Student: The target is a bacterial Swt1-like HEPN domain-containing protein: MATVYVAIAAFENTVREFVSKRLLEIVGADWWKSAVPEKIRTRAETRMAQEAKVRWHTPRGDEPLNYTEFGDLASIMANNWQHFENHLESQDWTRQIMSTLERSRNVIMHSGELGLQDVERIGTAIRDWIRQVGA

The starting nanobody is: EVQLVESGGGLVQPGGSLRLSCTASGMISDILAMGWYRQAPGNQRELAATIALRRNTIYADSVKGRFTISRDKNTVYLQMNSLKPEDTAVYYCHLLLLGPPGGLVQYWGQGTQVTVSS

Co-folded model of the target and the binder:
Amino acid sequence: MATVYVAIAAFENTVREFVSKRLLEIVGADWWKSAVPEKIRTRAETRMAQEAKVRWHTPRGDEPLNYTEFGDLASIMANNWQHFENHLESQDWTRQIMSTLERSRNVIMHSGELGLQDVERIGTAIRDWIRQVGA
Amino acid sequence: EVQLVESGGGLVQPGGSLRLSCTASGMISDILAMGWYRQAPGNQRELAATIALRRNTIYADSVKGRFTISRDKNTVYLQMNSLKPEDTAVYYCHLLLLGPPGGLVQYWGQGTQVTVSS
């Protein structure tokens, strides 16, 4: 159970790196402010500020992108689709993969159990992403 | 079909260092993650450190800054510095693969004992 959570977390970081690398290359150093929807940016920055107040606890990182979730990442890519369309099959495909991983992550976080079919969906989604994006 | 071979455990004094290694052999497909979980007596197995795709590392808060994970192809290493008695546990190598039918397949090592005691 914990091992499936690790797979989802590792994949989420892979998607974050893909998003940040593309936007940095095309939009430039101001991409966080200029390319990320305000609602998503503000929410991530609030989460980051809240974690910084708990000094005895190690924060997720010093980048606000680390405080986004799969749904946020899907929306960032959709809002900047002209910069991602050559790497991704479609907006719908992208949202479906992100939704699949987010749903599975939420199940683990609340109950700690996934069925075999759910684990297979996660593996398929990760494999499809890697093949499409080129890891 | 896949074999994990662990080494590097042992007895060490507090403040000491150990380096664990684990090599995966056999039919190795796409590696999603390799890492180390640990289990102290009376506790559940917990993540210590893992390294995933694109060298993304994840550490338990209790080891962050003291442990360093690295990977070279099918071998994962855990450098453990500034060891504390609380680090005493059996350390299990963990391998996570994308399976041939699109599922996730995991493998565990036999475990290697790490004991930190004066």
């Amino acid at each position: 159970m914990a091992t499936v959570y690790v797979a989802i977390a590792a994949f989420e970081n892979t998607v974050r790196e893909f998003v940040s690398k593309r936007l940095l290359e095309i939009v430039g150093a101001d991409w966080w402010k200029s390319a990320v929807p305000e609602k998503i940016r503000t929410r991530a920055e609030t989460r980051m500020a809240q974690e910084a107040k708990v000094r005895w606890h190690t924060p997720r990182g010093d980048e606000p992108l680390n405080y986004t979730e799969f749904g946020d990442l899907a929306s960032i890519m959709a809002n900047n689709w002209q910069h991602f369309e050559n790497h991704l099959e479609s907006q719908d495909w992208t949202r479906q993969i992100m939704s699949t991983l987010e749903r599975s992550r939420n199940v683990i976080m609340h109950s700690g159990e996934l069925g075999l079919q759910d684990v297979e969906r996660i593996g398929t989604a990760i494999r499809d992403w890697i093949r499409q994006v080129g890891a | 079909e896949v074999q994990l071979v662990e080494s590097g455990g042992g007895l060490v004094q507090p403040g000491g260092s150990l380096r664990l290694s684990c090599t995966a052999s056999g039919m190795i497909s796409d590696i999603l993650a390799m890492g180390w979980y640990r289990q102290a007596p009376g506790n559940q197995r917990e993540l210590a450190a893992t390294i995933a795709l694109r060298r993304n590392t994840i550490y338990a808060d209790s080891v962050k800054g003291r442990f360093t994970i690295s990977r070279d192809k099918n071998t994962v290493y855990l450098q453990m510095n500034s060891l504390k008695p609380e680090d005493t546990a059996v350390y299990y190598c963990h391998l996570l693969l994308l399976g041939p039918p699109g599922g996730l397949v995991q493998y565990w090592g036999q475990g290697t004992q790490v004991t930190v005691s004066s």

Tutor: Every structure and binding outcome discussed here is computed, not measured.

Student: Numbering sequentially along each chain, what do L98→I and L104→N do in the binder's CDR3?

Tutor: The variant underperforms in silico. Neither it nor the start has a reliable pose, so contacts cannot explain why. The start remains our reference.

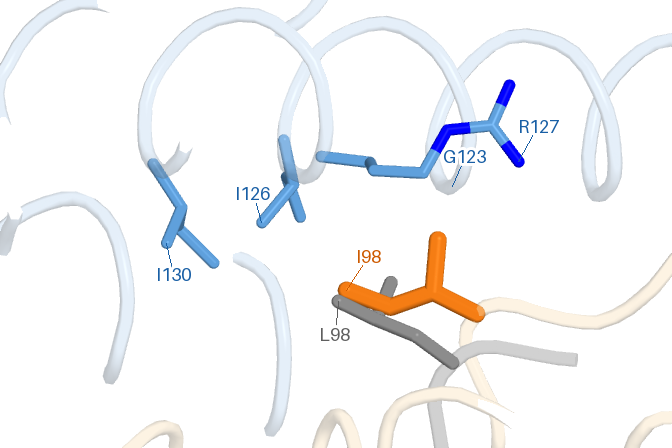
L98→I beside target G123, I126, R127 and I130, with the old side chain gray, the new one orange and target residues blue. Only one of the repeated predictions is pictured each time, with dashes for its possible hydrogen bonds; the text follows the consensus of the predictions, so the two can differ.

Student: What about L104→Y alone?

Tutor: Predicted binding is weaker. Tyrosine is bulkier and more polar than leucine, but its placement is too uncertain to blame either property.

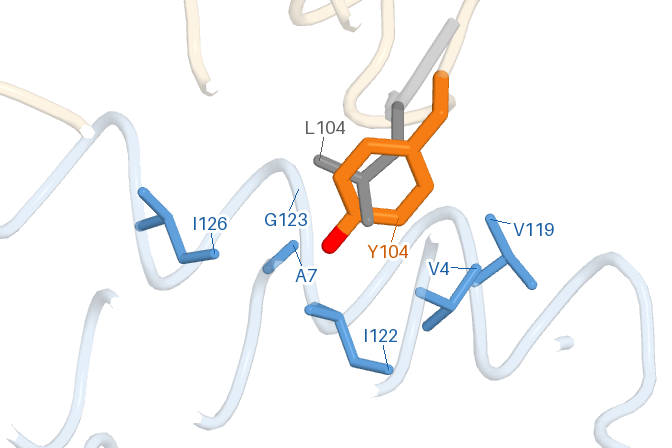
L104→Y with target V4, V119, I122 and G123.

Student: And R54→S in CDR2 with G102→D in CDR3?

Tutor: The predicted effect is neutral. The binder becomes more negatively charged and still finds no dependable pose.

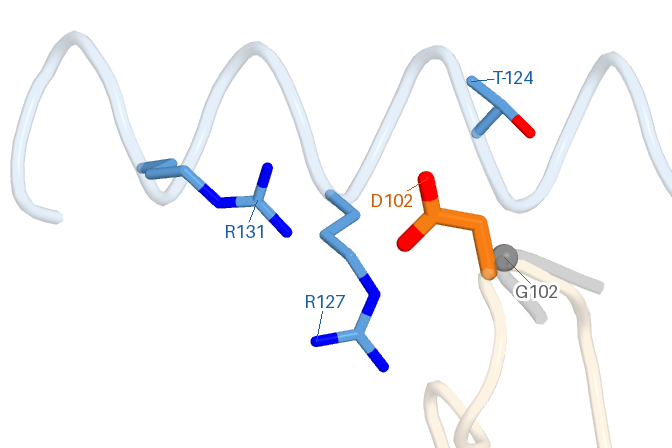
G102→D with target T124, R127 and R131.

Student: How does L104→V fare?

Tutor: It is predicted to bind more weakly. Valine is hydrophobic but shorter, and the docking remains too uncertain to interpret.

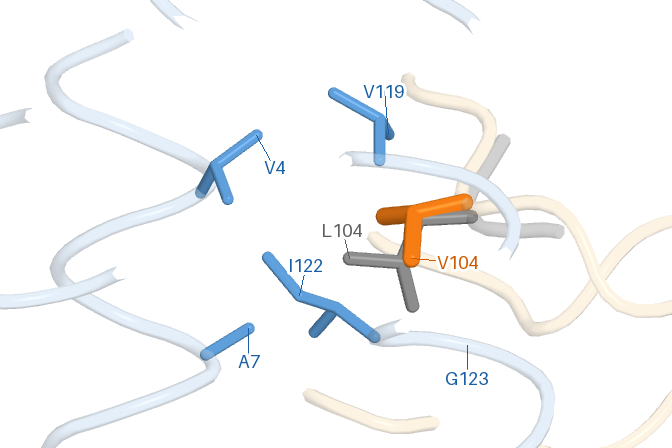
L104→V with target V4, A7, V119 and I122.

Student: What does G102→H do?

Tutor: Predicted binding is about the same. Replacing flexible glycine with a ring leaves the interface unresolved.

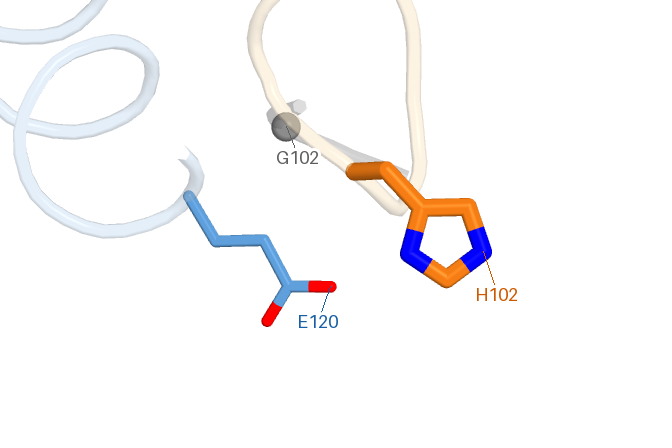
G102→H near target E120, with the old binder overlaid on the new pose.

Student: And R54→P?

Tutor: It performs much like the reference in silico. Proline removes a charge and restricts the CDR2 backbone, without settling the pose.

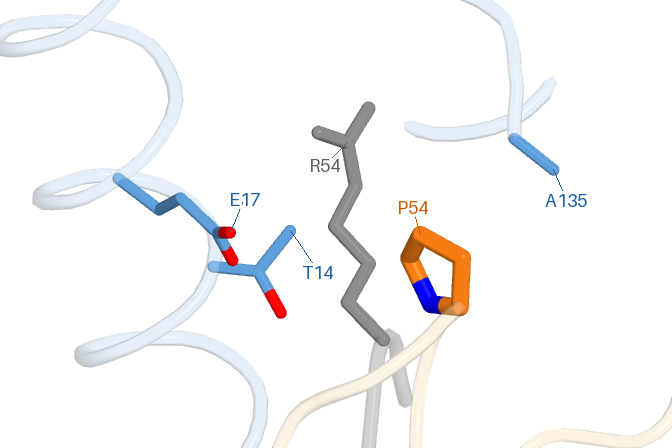
R54→P with target T14, E17 and A135.

Student: What about N56→S, also in CDR2?

Tutor: There is little predicted effect. One small polar residue replaces another, still without trustworthy contacts.

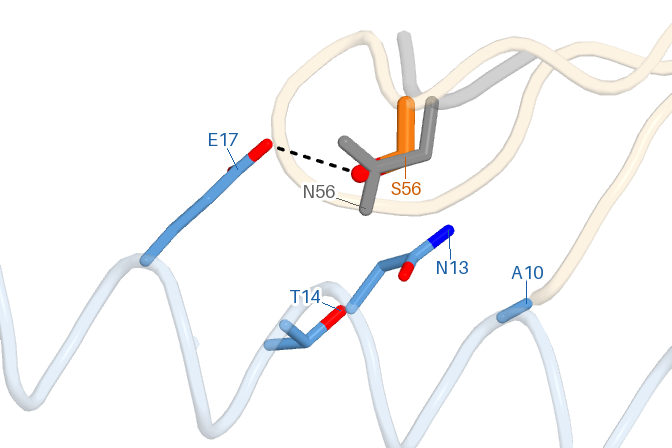
N56→S with target A10, N13, T14 and E17.

Student: What happens with L32→F in CDR1?

Tutor: The variant is predicted to bind far more tightly and becomes the reference. A credible pose emerges, with F32 against target A7, A10, F11, I126 and I130. These helical residues, distant in sequence, form one hydrophobic patch. Alanines leave room for a broad ring, which probably anchors the binder by covering that patch.

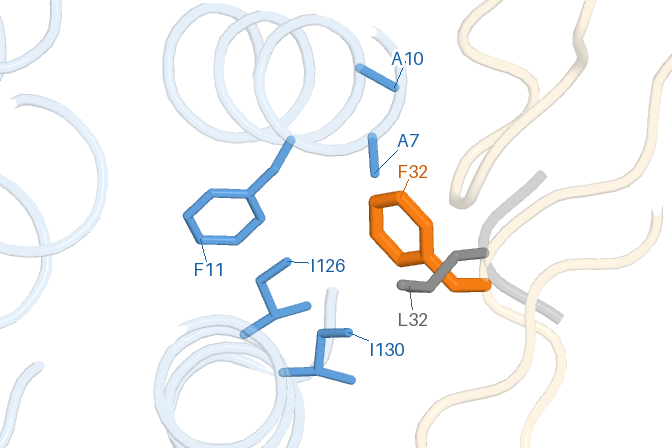
L32→F with target A7, A10, F11, I126 and I130.

Student: With F32 in place, what does L104→I do?

Tutor: The predicted effect is negative. L104 rests against target V119 and G123. Isoleucine keeps those contacts and adds I122, but the binder's framework L47 loses target V6. Branching nearer the backbone may shift how the binder sits, suggesting that shape matters as well as hydrophobicity.

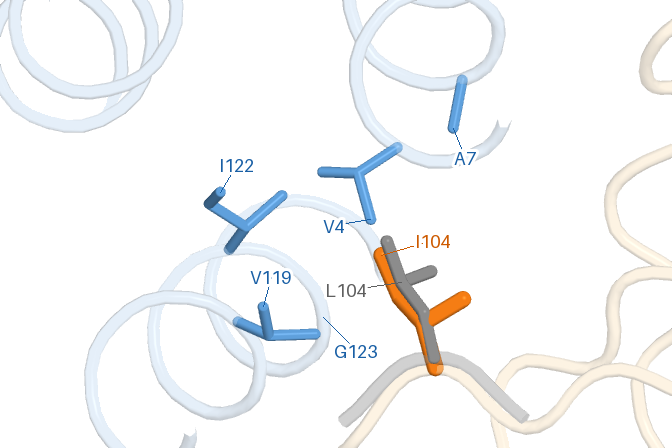
L104→I with target V119, I122 and G123.

Student: And G99→S together with L104→N?

Tutor: Predicted binding is far weaker, and the pose is no longer reliable. In the reference, G99 only grazes target R127, while L104 covers nonpolar surface that would suit an amide poorly. Serine could also constrain the loop, so neither change can take the blame alone.

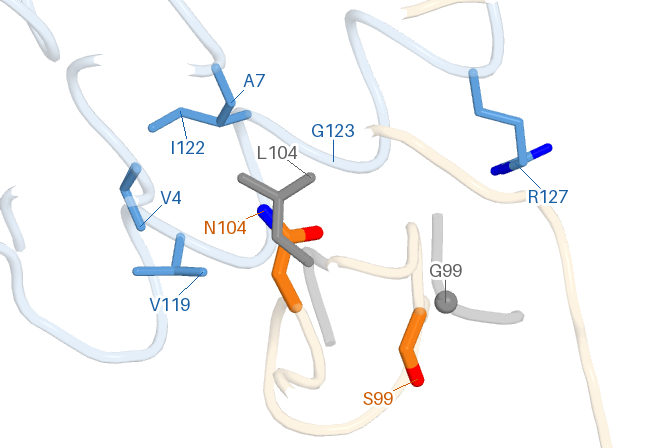
G99→S and L104→N with target V119, G123 and R127.

Student: How about N56→H?

Tutor: The predicted effect is neutral, so N56 stays. Asparagine touches target N13 and hydrogen-bonds to T14. Histidine keeps both, packs against T14 and E17, and hydrogen-bonds to E17. Binder L53 also reaches T14, R55 forms a salt bridge with E17, and R54 is no longer close to the like-charged target K21. These apparent gains may be offset by the cost of taking polar groups out of water.

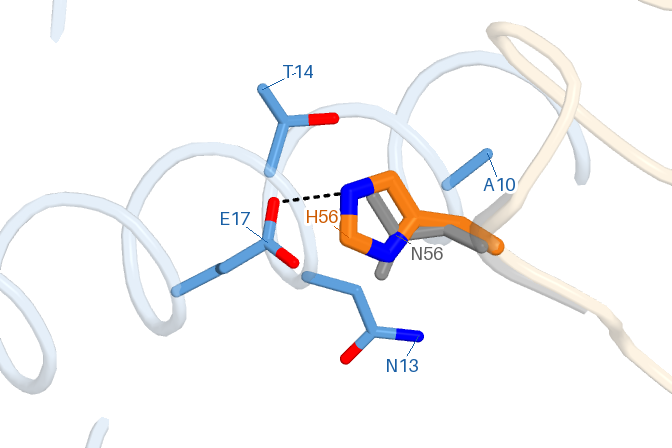
N56→H with target N13, T14 and E17.

Student: What does A33→L do in CDR1?

Tutor: It outperforms the reference in silico and replaces it. Alanine has no consistent target contact, whereas leucine reaches V6 and A7, plausibly extending the hydrophobic cover beside F32. Salt bridges also appear from binder D30 to target R131 and from binder R55 to target E17. Binder R55 replaces R54 near target K21, while binder T50 and N56 lose their packing against V6 and N13, respectively.

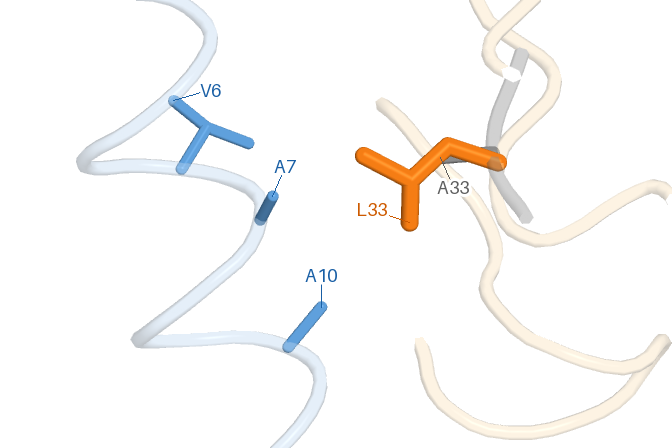
A33→L with target V6, A7 and A10.

Student: And F32→Y?

Tutor: Predicted binding is essentially unchanged, so F32 stays. Tyrosine still contacts target A7, I126 and I130, and hydrogen-bonds to the backbone of A7 and F11. It gives up packing against A10 and F11, and binder R55 loses its salt bridge. The patch seems to tolerate a hydroxyl without rewarding it.

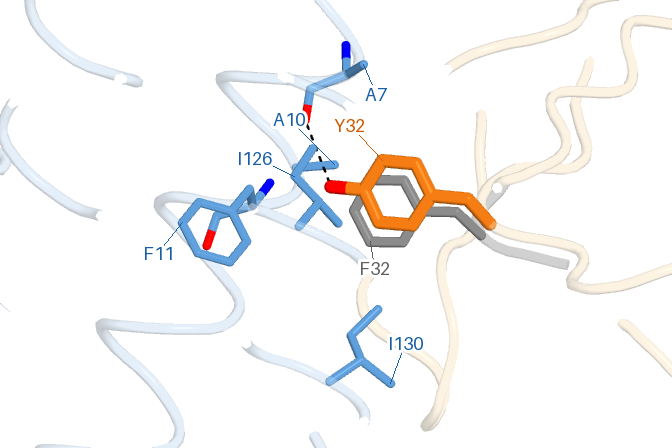
F32→Y with target A7, A10, F11, I126 and I130.

Student: What about F32→L, now that L33 is present?

Tutor: The variant underperforms in silico. Leucine retains target A7 and I126 but misses A10, F11 and I130. The binder's D30 salt bridge and N56 hydrogen bond to target E17 also disappear, although L53 gains T14 and L98 gains a backbone hydrogen bond to R127. L33 apparently cannot make up for the missing ring.

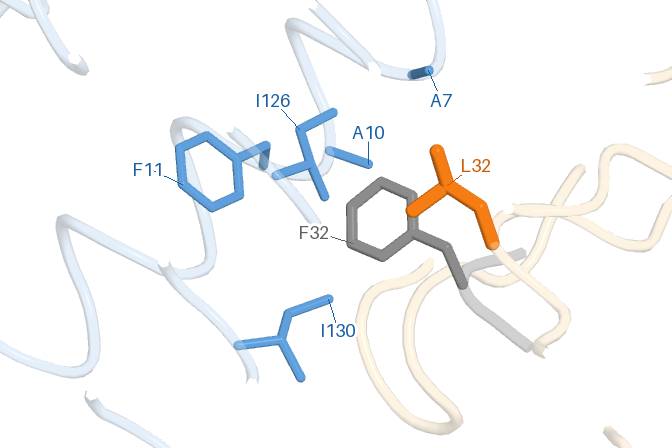
F32→L with target A7, A10, F11, I126 and I130.

Student: And F32→L combined with Q106→E in CDR3?

Tutor: This pair is predicted to bind more weakly than the reference. Glutamate touches and hydrogen-bonds to target T3 just as glutamine does, while L32 holds only I126. Binder L53 again gains T14, but the same D30 and N56 interactions vanish, along with L47's contact with target V6. Since F32→L alone also underperforms, losing the ring is the likelier cause.

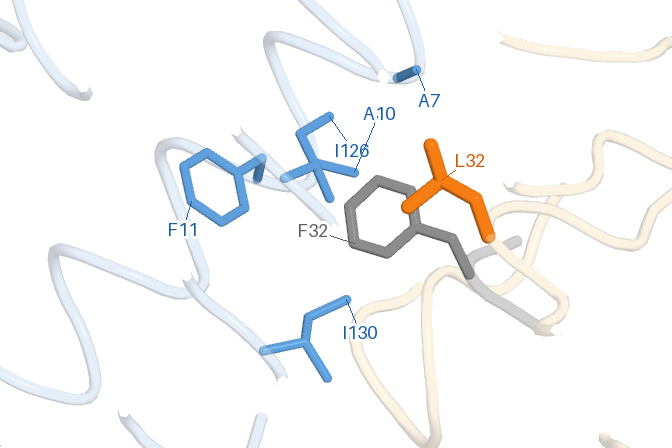
F32→L in the paired variant, with target A7, F11, I126 and I130.

Student: What do N56→I and Q106→N do together?

Tutor: Predicted binding is stronger, and this becomes the reference. N56 hydrogen-bonds to target T14 and E17, whereas isoleucine packs against N13, T14 and E17. Even polar residues offer carbon atoms for a hydrophobic side chain to lie on. N106 preserves the packing and hydrogen bond with target T3, perhaps with less flexibility than glutamine. Contacts shift more at 56, but neither change is tested alone, so the credit belongs to the pair.

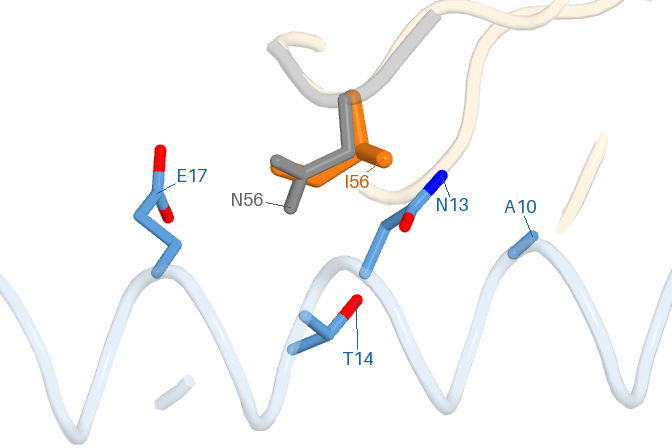
N56→I with target A10, N13, T14 and E17.

Student: And R54→T?

Tutor: It roughly matches the reference in silico and is not kept. Arginine has no lasting target contact, while threonine hydrogen-bonds to T14 and packs against T14, I130 and A135. Binder L96 gains target T3 and A7, but R55 loses its packing and salt bridge with E17. The gains and losses may cancel.

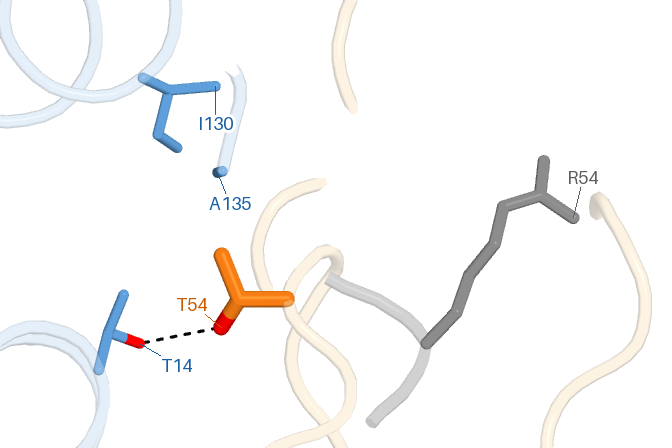
R54→T with target T14, I130 and A135, with the old binder overlaid on the new pose.

Student: Which design is best overall?

Tutor: The one carrying L32→F, A33→L, N56→I and Q106→N. It has a confidently modelled interface and is predicted to bind far more tightly than the start: EVQLVESGGGLVQPGGSLRLSCTASGMISDIFLMGWYRQAPGNQRELAATIALRRITIYADSVKGRFTISRDKNTVYLQMNSLKPEDTAVYYCHLLLLGPPGGLVNYWGQGTQVTVSS

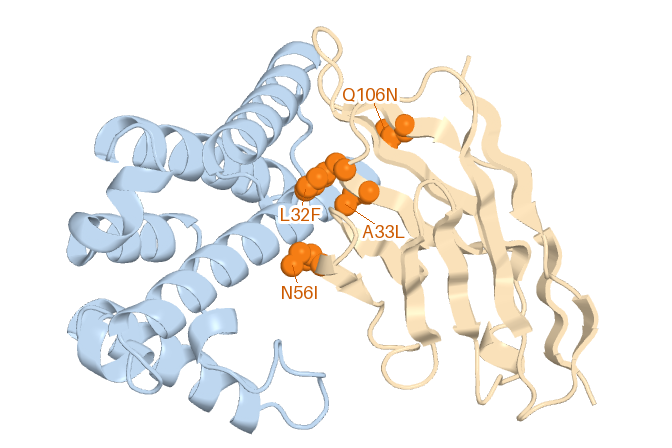
The final complex, with the target pale blue, the binder pale orange and side chains differing from the start as orange spheres.

Student: What does this target want from a binder?

Tutor: The predictions favor hydrophobic cover across its helices. Central is an aromatic ring at binder position 32, phenylalanine or tyrosine, on the patch of target A7, A10, F11, I126 and I130. Beside it, leucine at 33 covers V6 and A7. In CDR3, L98 lies against target I126 and R127, and L104 against V4, V119, I122 and G123.

Around that core, the predictions favor I56 along target N13, T14 and E17, paired with N106 hydrogen-bonding to T3, which binder Y37, H94 and W108 also touch. In the final model, binder D30 forms a salt bridge with target R127, and binder R55 with E17.

The predictions argue against shrinking 32 to leucine or replacing L104, even with similar hydrophobic residues. Position 54 appears tolerant, and extra hydrogen bonds at 32, 54 or 56 bring no clear predicted gain.